# Designing a minibinder for holo-[acyl-carrier-protein] synthase

The target is holo-[acyl-carrier-protein] synthase from the Terrabacteria group.

Target sequence: MKGIGIDIIEIGRIKDAVNNYGEKFLRRVYSPTEIKYCTRQKAYRIPELAVRFAAKEAYSKAMGTGIKGFGRSNRGLEWQDIEIVNNQDGKPHLSFQGKILDNVQVSLSHSRDYAVASVYVES

Starting binder: DDDGVVVVAEVVGSGKYIRFRFKSGGVVVELDLSRFDRAKTREERKRVVRELREESDRLARRMSPSARRQFRAIADANLALLDIIADLD

This is the structural model for those sequences.
């Protein structure tokens, strides 16, 4: 079974969420590893946070169930359980609870104003 | 579908709306995200997000498959963000 998800989010919306909610927002969406990767010196790398947000939502769409569809609990799966990790070459991969998903391809891109992610799930 | 054109999405205002224009038709399709800001409780915010998702689905069903993919690419991410924010309060 194959699935594809494509999501676009304005980088400014992620910036606003970070400015308004700080660590509450970051810890709700991103793993500690992702937060460390998206932090340079004393500042958050907002475009990198935005592409990862888009990638997680795109994965949810490619799976056809949404993030809440991973368990059948009232809370569903947590956003931070889905991680974008980069190998030595900088190529992004998607992992779930620390396990790289070999059947999933992810592509991340951003311009000055928009972040785009596409996710392709192989059977 | 008689226009088969690229849907160009715009965010206008202070990020309060998601608007789509059909190039050949000039039709504006709009989701009013400001309803979220006006909600005062967590329960109201969650209800508003549900209502916006239902409206988004209704709009998407009226679109060609190509327009629908473009619309969903923007709308789904924005609504997911609001859903998260509603849980933070």
């Amino acid at each position: 079974m194959k699935g594809i998800g494509i999501d676009i989010i304005e980088i400014g919306r992620i910036k606003d969420a970070v400015n308004n909610y700080g660590e509450k927002f970051l810890r709700r969406v991103y793993s500690p590893t992702e937060i460390k990767y998206c932090t340079r010196q004393k500042a958050y790398r907002i475009p990198e946070l935005a592409v990862r947000f888009a990638a997680k939502e795109a994965y949810s769409k490619a799976m056809g169930t949404g993030i809440k569809g991973f368990g059948r609990s009232n809370r569903g799966l947590e956003w931070q359980d889905i991680e974008i990790v980069n190998n030595q070459d900088g190529k992004p991969h998607l992992s779930f609870q620390g396990k790289i998903l070999d059947n999933v391809q992810v592509s991340l891109s951003h311009s000055r104003d928009y972040a785009v992610a596409s996710v392709y799930v192989e059977s | 579908d008689d226009d088969g054109v690229v849907v160009v999405a715009e965010v206008v205002g202070s990020g309060k709306y998601i608007r789509f224009r059909f190039k050949s038709g000039g039709v504006v399709v709009e989701l009013d995200l400001s309803r979220f800001d006006r909600a005062k409780t967590r329960e109201e915010r969650k209800r508003v997000v549900r209502e916006l998702r239902e409206e988004s689905d209704r709009l998407a069903r009226r679109m060609s498959p190509s327009a629908r993919r473009q619309f969903r690419a923007i709308a789904d991410a924005n609504l997911a963000l609001l859903d998260i924010i509603a849980d933070l309060d």

Every structure and outcome described here is computed, and none has been measured.

## Step 1: R72->W + D76->E + A77->G

The starting binder is the initial baseline. In its third helix, R72 makes a backbone hydrogen bond to target K61, D76 forms a salt bridge with the same lysine, and A77 rests against target D7 and I9.

The modelled interaction gets much weaker. Both polar links to K61 disappear, and G77 only grazes the target. Glycine also tends to destabilize helices, so any of the three mutations could contribute.

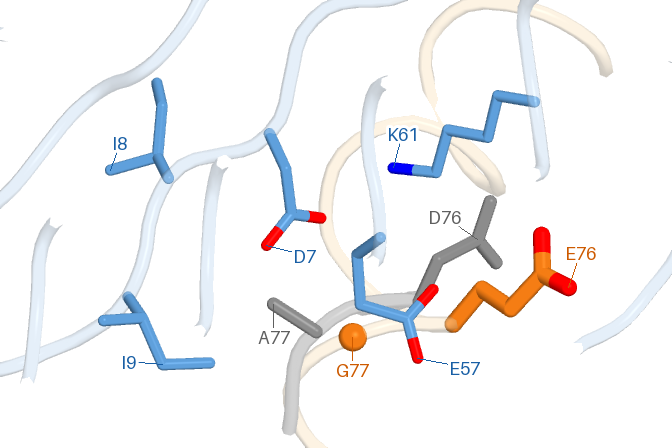
D76->E and A77->G near target D7, I9, E57 and K61, with old side chains gray, new ones orange and target residues blue. The close-ups each come from a single predicted structure, whose polar contacts are dashed; some don't hold up in repeat predictions, and the text doesn't count them.

## Step 2: A73->K + L81->G + I84->L

Binder A73 lies against target I6 and I8, with a backbone hydrogen bond to I8. Binder L81 touches target R13, I14, F25 and F53, while binder I84 meets F25, V29, F53 and W79.

This variant ranks far lower, and its position on the target is uncertain. Removing the leucine side chain from a largely hydrophobic patch is a plausible cause, though it is not tested alone.

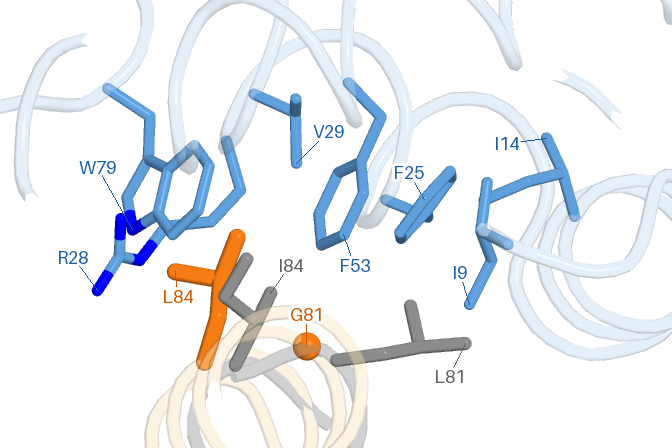
L81->G and I84->L overlaid on the baseline pose, near target I14, F25, V29, F53 and W79.

## Step 3: A77->F + N78->D + I84->G + I85->V

Binder A77 sits against target D7 and I9, and binder N78 hydrogen-bonds to target R13. Binder I84 covers the patch around target F25 and W79, and its neighbor I85 touches target Y21.

The combination is predicted to be very harmful, and no reliable binding pose emerges. Phenylalanine may be too large for position 77, while glycine would leave a hydrophobic surface uncovered at 84.

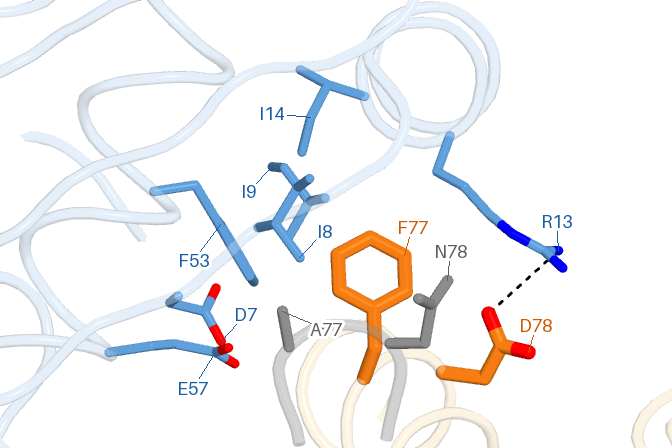
A77->F and N78->D near target D7, I9, R13 and F53.

## Step 4: A73->N + N78->F

Binder A73 contacts target I6 and I8, and binder N78 has its hydrogen bond to target R13.

The modelled interface deteriorates. N73 keeps the backbone bond to I8 but no longer packs against that residue. F78 lies along target I9, E10 and R13, yet its ring cannot accept a conventional hydrogen bond. A polar partner may suit this arginine better than extra surface does.

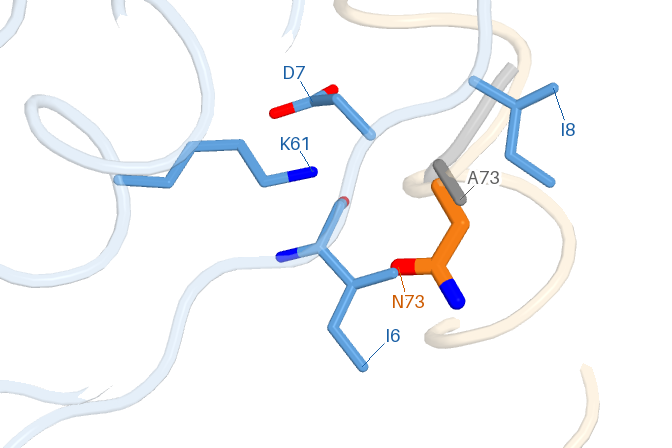
A73->N beside target I6, D7, I8 and K61.

## Step 5: A80->I + L81->M + D89->I

Binder A80 touches target W79, binder L81 occupies the patch around target F25 and F53, and the binder's terminal D89 brushes target Y21.

The variant ranks lower. I80 reaches further, to target E57, I67 and F70, while M81 keeps the leucine's partners and I89 has no lasting contact. The contacts do not explain the decline, although crowding at 80 or methionine's flexibility might.

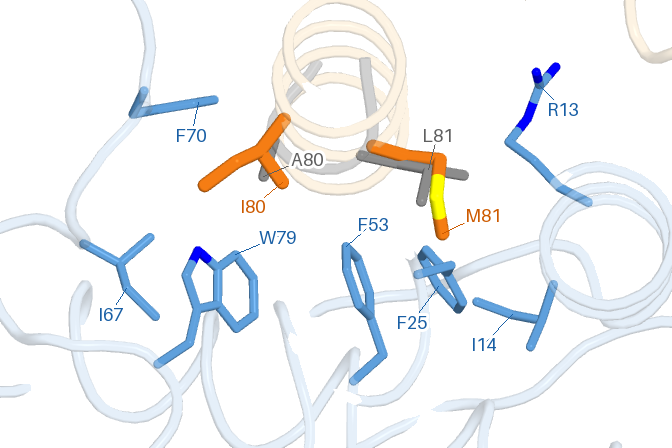
L81->M and A80->I among target F25, F53, I67, F70 and W79.

## Step 6: R45->Y + D89->I

Binder R45, in the second helix, and binder D89 each make only glancing contact with target Y21.

The pair is predicted to be harmless but brings no gain, so the baseline stays. Y45 makes no steady contact, and I89 still only brushes Y21. This suggests that the decline in step 5 came from position 80, position 81 or both.

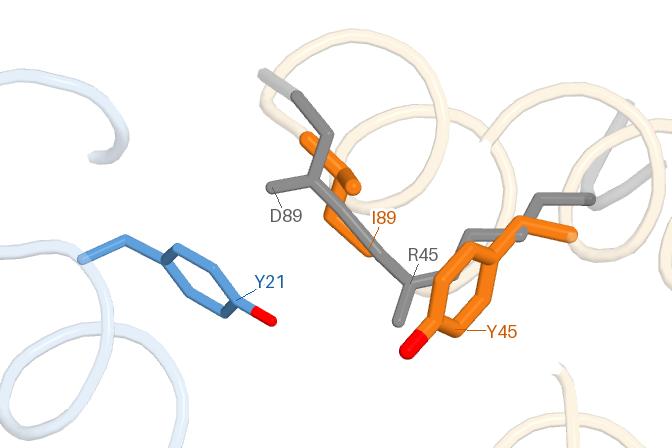
D89->I and R45->Y around target Y21.

## Step 7: I18->P + R53->A + I84->V

Neither the binder's loop residue I18 nor its second-helix R53 touches the target consistently. Binder I84 contacts target F25, V29, F53 and W79.

The modelled interaction gets stronger, and all three mutations enter the baseline. P18 now lies against target R13, which gains a hydrogen bond from the backbone of binder K16 and loses the one from N78. V84 gives up target F53, but binder A80 picks it up. The smaller valine may let the helix settle differently, though the loop change could matter as much.

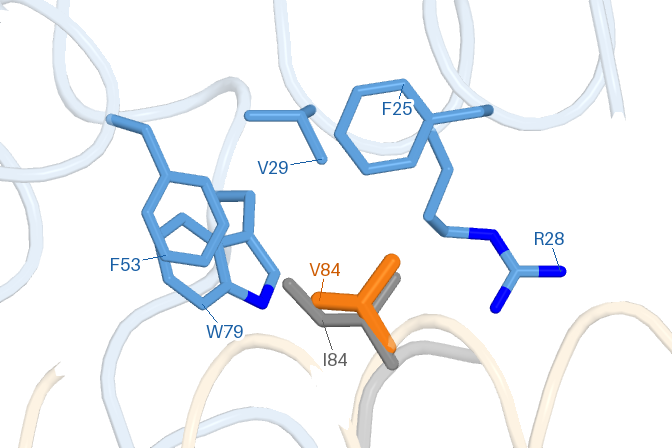
I84->V among target F25, R28, V29, F53 and W79.

## Step 8: P18->Q + R45->M + L81->W

Binder P18 touches target R13, and binder R45 is at the fringe of target Y21. Binder L81 is now surrounded by target I9, R13, I14, F25 and F53.

The variant ranks far lower and cannot be placed with confidence. Tryptophan is probably too bulky for the space that leucine fills. With glycine and methionine also appearing in lower-ranked variants, position 81 seems selective about shape, although other mutations accompany each.

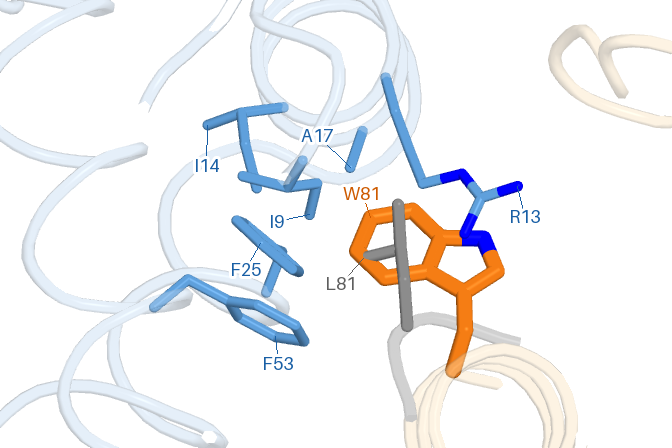
L81->W among target I9, R13, I14, F25 and F53.

## Step 9: P18->I + F22->L + S24->G + A73->Q

Binder P18 rests on target R13, while F22 and S24, in the binder's second strand, have no steady target contact. Binder A73 meets target I6 and I8.

These mutations are predicted to be harmful. Q73 preserves the alanine's contacts. I18 does not hold R13, and the arginine's hydrogen bond switches from binder K16 back to N78. The cost may lie in this loop or in the strand, where glycine could loosen the fold.

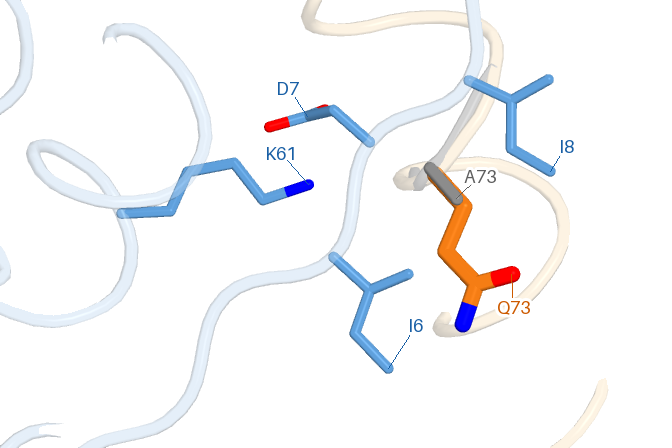
A73->Q beside target I6, D7, I8 and K61.

## Step 10: V49->A + A73->N + L88->F

Binder V49 has no steady target contact, and binder A73 sits on target I6 and I8. Binder L88 lies against target Y21, K24, F25 and R28.

The ranking is essentially unchanged, and the baseline is retained. F88 keeps the leucine's partners, so this site appears to accept another large hydrophobic residue. N73 again preserves the backbone bond to I8. Its tolerance here points toward N78->F as the likelier cause of the decline in step 4.

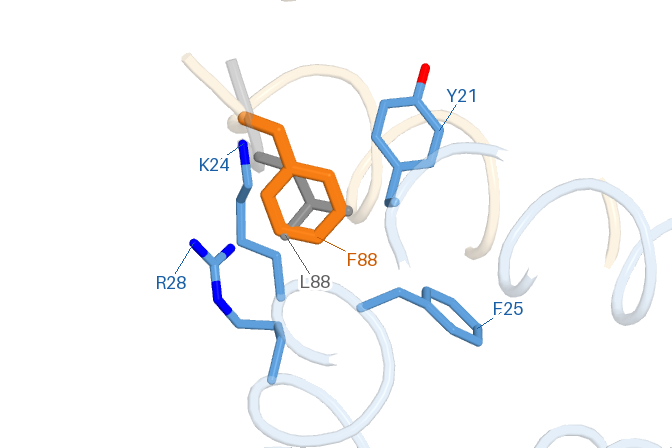
L88->F against target Y21, K24, F25 and R28.

## Step 11: V49->I + R72->G + N78->T + L79->I

Binder V49 and L79 lack steady target contacts. Binder R72 has its backbone bond to target K61, and binder N78 now only skims target I8, I9 and R13.

The modelled interface deteriorates sharply. T78 touches R13, but G72 loses the bond to K61, as W72 did, and binder P18 leaves R13. Glycine and the beta-branched threonine and isoleucine all favor helices less than or little more than the residues they replace, so the third helix itself may suffer.

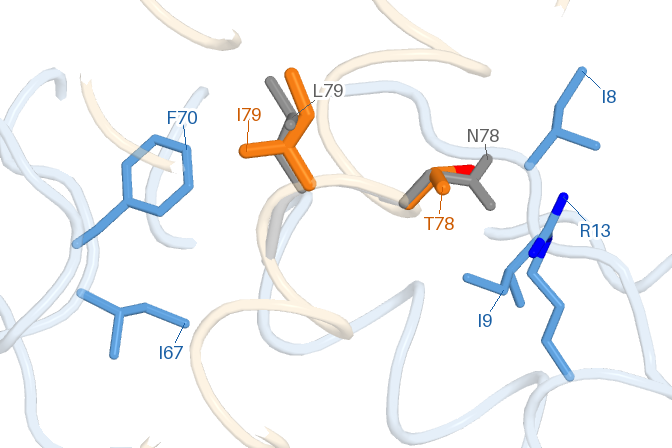
N78->T and L79->I near target I8, I9, R13, I67 and F70.

## Step 12: R45->L + A77->S + I85->L

Binder R45 brushes target Y21, binder I85 rests on it, and binder A77 faces target D7 and I9.

The modelled interaction gets much weaker. L45 has no steady contact and L85 keeps Y21, while S77 adds hydrogen bonds to target D7 and the backbone of I8. Those gains leave the drop unexplained, though burying a hydroxyl can cost more than its bonds return. Glycine, phenylalanine and serine at 77 all occur in much lower-ranked variants, hinting at a close fit for alanine.

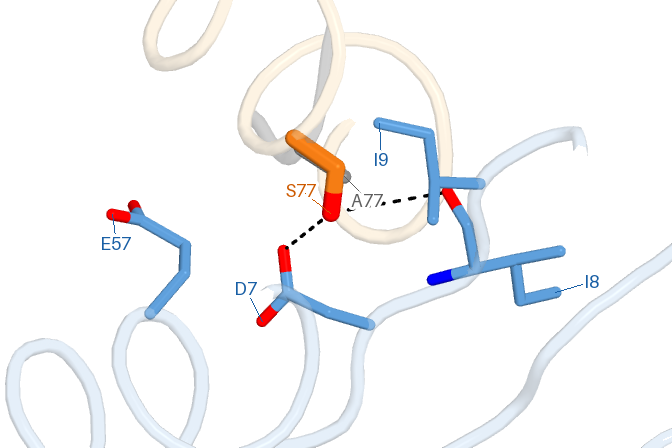
A77->S beside target D7, I8, I9 and E57.

## Step 13: V11->K + Y17->H + E54->R + I74->V

Binder V11, Y17 and E54 make no lasting contact with the target. Binder I74 touches target I8.

This set is predicted to be helpful and becomes the baseline. H17 hydrogen-bonds to target R13, and binder N78 regains its own bond there, replacing the contacts from K16 and P18. V74 only grazes I8, while K11 and R54 remain without steady partners. Better polar pairing around R13 is a reasonable explanation, but no mutation is isolated.

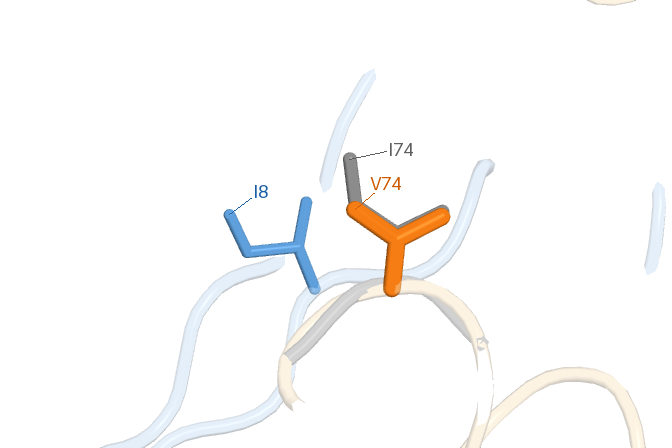
I74->V next to target I8.

## Step 14: L33->P + A80->R + L88->E

Binder L33, in the first helix, grazes target R13. Binder A80 touches target F53 and W79, and binder L88 covers target Y21, K24, F25 and R28.

The variant ranks far lower. R80 forms a salt bridge with target E57 and a hydrogen bond to the backbone of I67. E88 pairs with target K24 but abandons F25 and R28. The new charge pairs may not compensate for placing charges against hydrophobic surfaces, and proline could also disrupt the first helix.

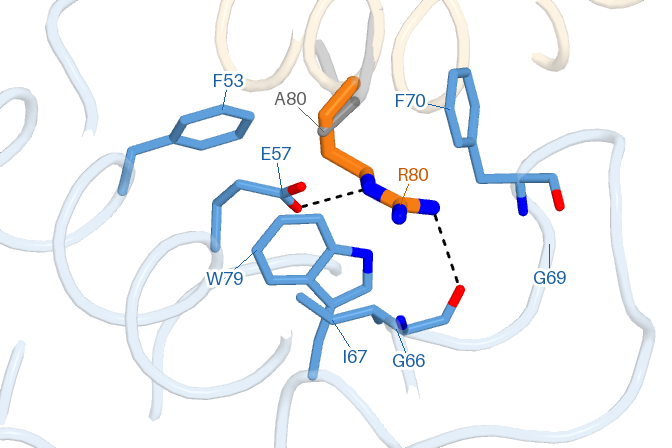
A80->R among target F53, E57, I67, F70 and W79.

## Step 15: N78->F + A80->V + D83->N + V84->I

Binder N78 hydrogen-bonds to target R13, and binder D83 touches target G69 and F70, bonding to the backbone of F70. Binder A80 and V84 share target W79, with A80 also on F53 and V84 on F25 and V29.

The mutations are predicted to be very harmful, leaving no dependable pose. Isoleucine at 84 was accommodated in the starting binder, but enlarging 80 and 84 together may overfill the site. F78 also removes a polar partner for R13.

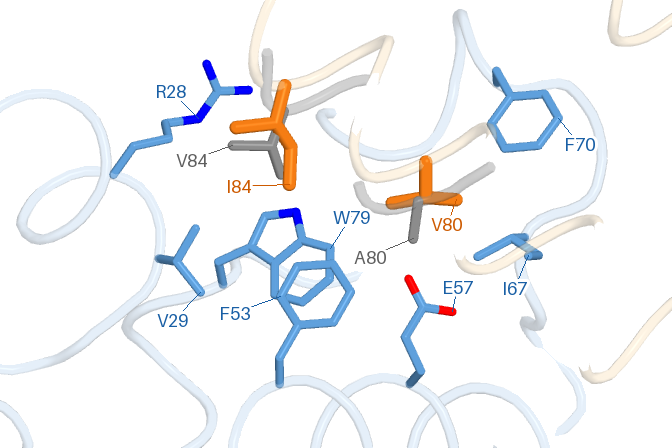
V84->I and A80->V near target V29, F53, F70 and W79.

## Step 16: K16->R + N78->E

Binder K16 lightly touches target R13 and N20, and binder N78 hydrogen-bonds to R13.

The variant ranks higher, and both mutations are kept. E78 forms a salt bridge with R13, while R16 bonds to it through the backbone and lies against N20. Glutamate complements the arginine's charge and suits a helix, which probably helps, though the two mutations share the credit. Aspartate at 78 appeared in the much lower-ranked step 3, but alongside drastic changes that prevent a fair comparison.

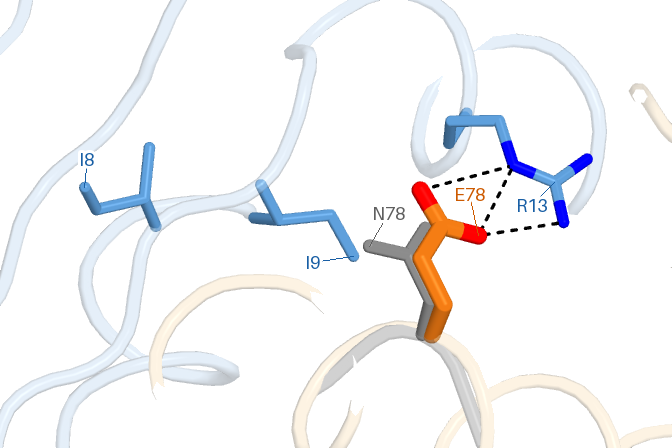
N78->E near target I8, I9 and R13.

## The resulting design

The best design carries the mutations from steps 7, 13 and 16. It ranks far higher than the starting binder, and its interface is predicted with confidence.

Final binder: DDDGVVVVAEKVGSGRHPRFRFKSGGVVVELDLSRFDRAKTREERKRVVRELARESDRLARRMSPSARRQFRAVADAELALLDVIADLD

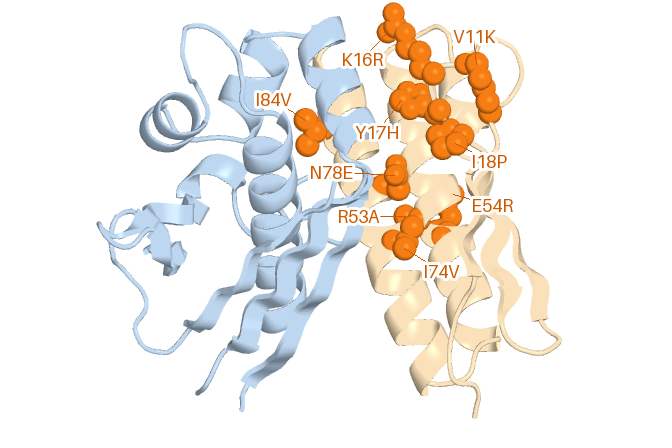
The final complex, with the target pale blue, the binder pale orange and side chains that differ from the start shown as orange spheres.

## What this target wants from a binder

The predictions favor a closely fitted third helix, although most lessons come from grouped mutations. Small alanines suit binder positions 77, against target D7 and I9, and 80, against F53 and W79. Leucine at 81 and valine at 84 cover the hydrophobic patch around target F25, and isoleucine at 85 meets Y21. Position 88 favors leucine or phenylalanine. Position 73 seems more flexible, since its bond to target I8 uses the backbone.

Around this core, the models favor polar partners for the target's basic residues. Target R13 is held by binder E78, H17 and the backbone of R16. Target K61 meets binder D76 and the backbone at position 72, and target R28 pairs with binder D87.

The predictions argue against glycine in the binding helix, larger residues at 77 or 80, replacing L81, phenylalanine at 78 and charges at 80 or 88. Extra contacts alone are a poor guide, since several variants gain hydrogen bonds or salt bridges while their modelled interaction gets weaker.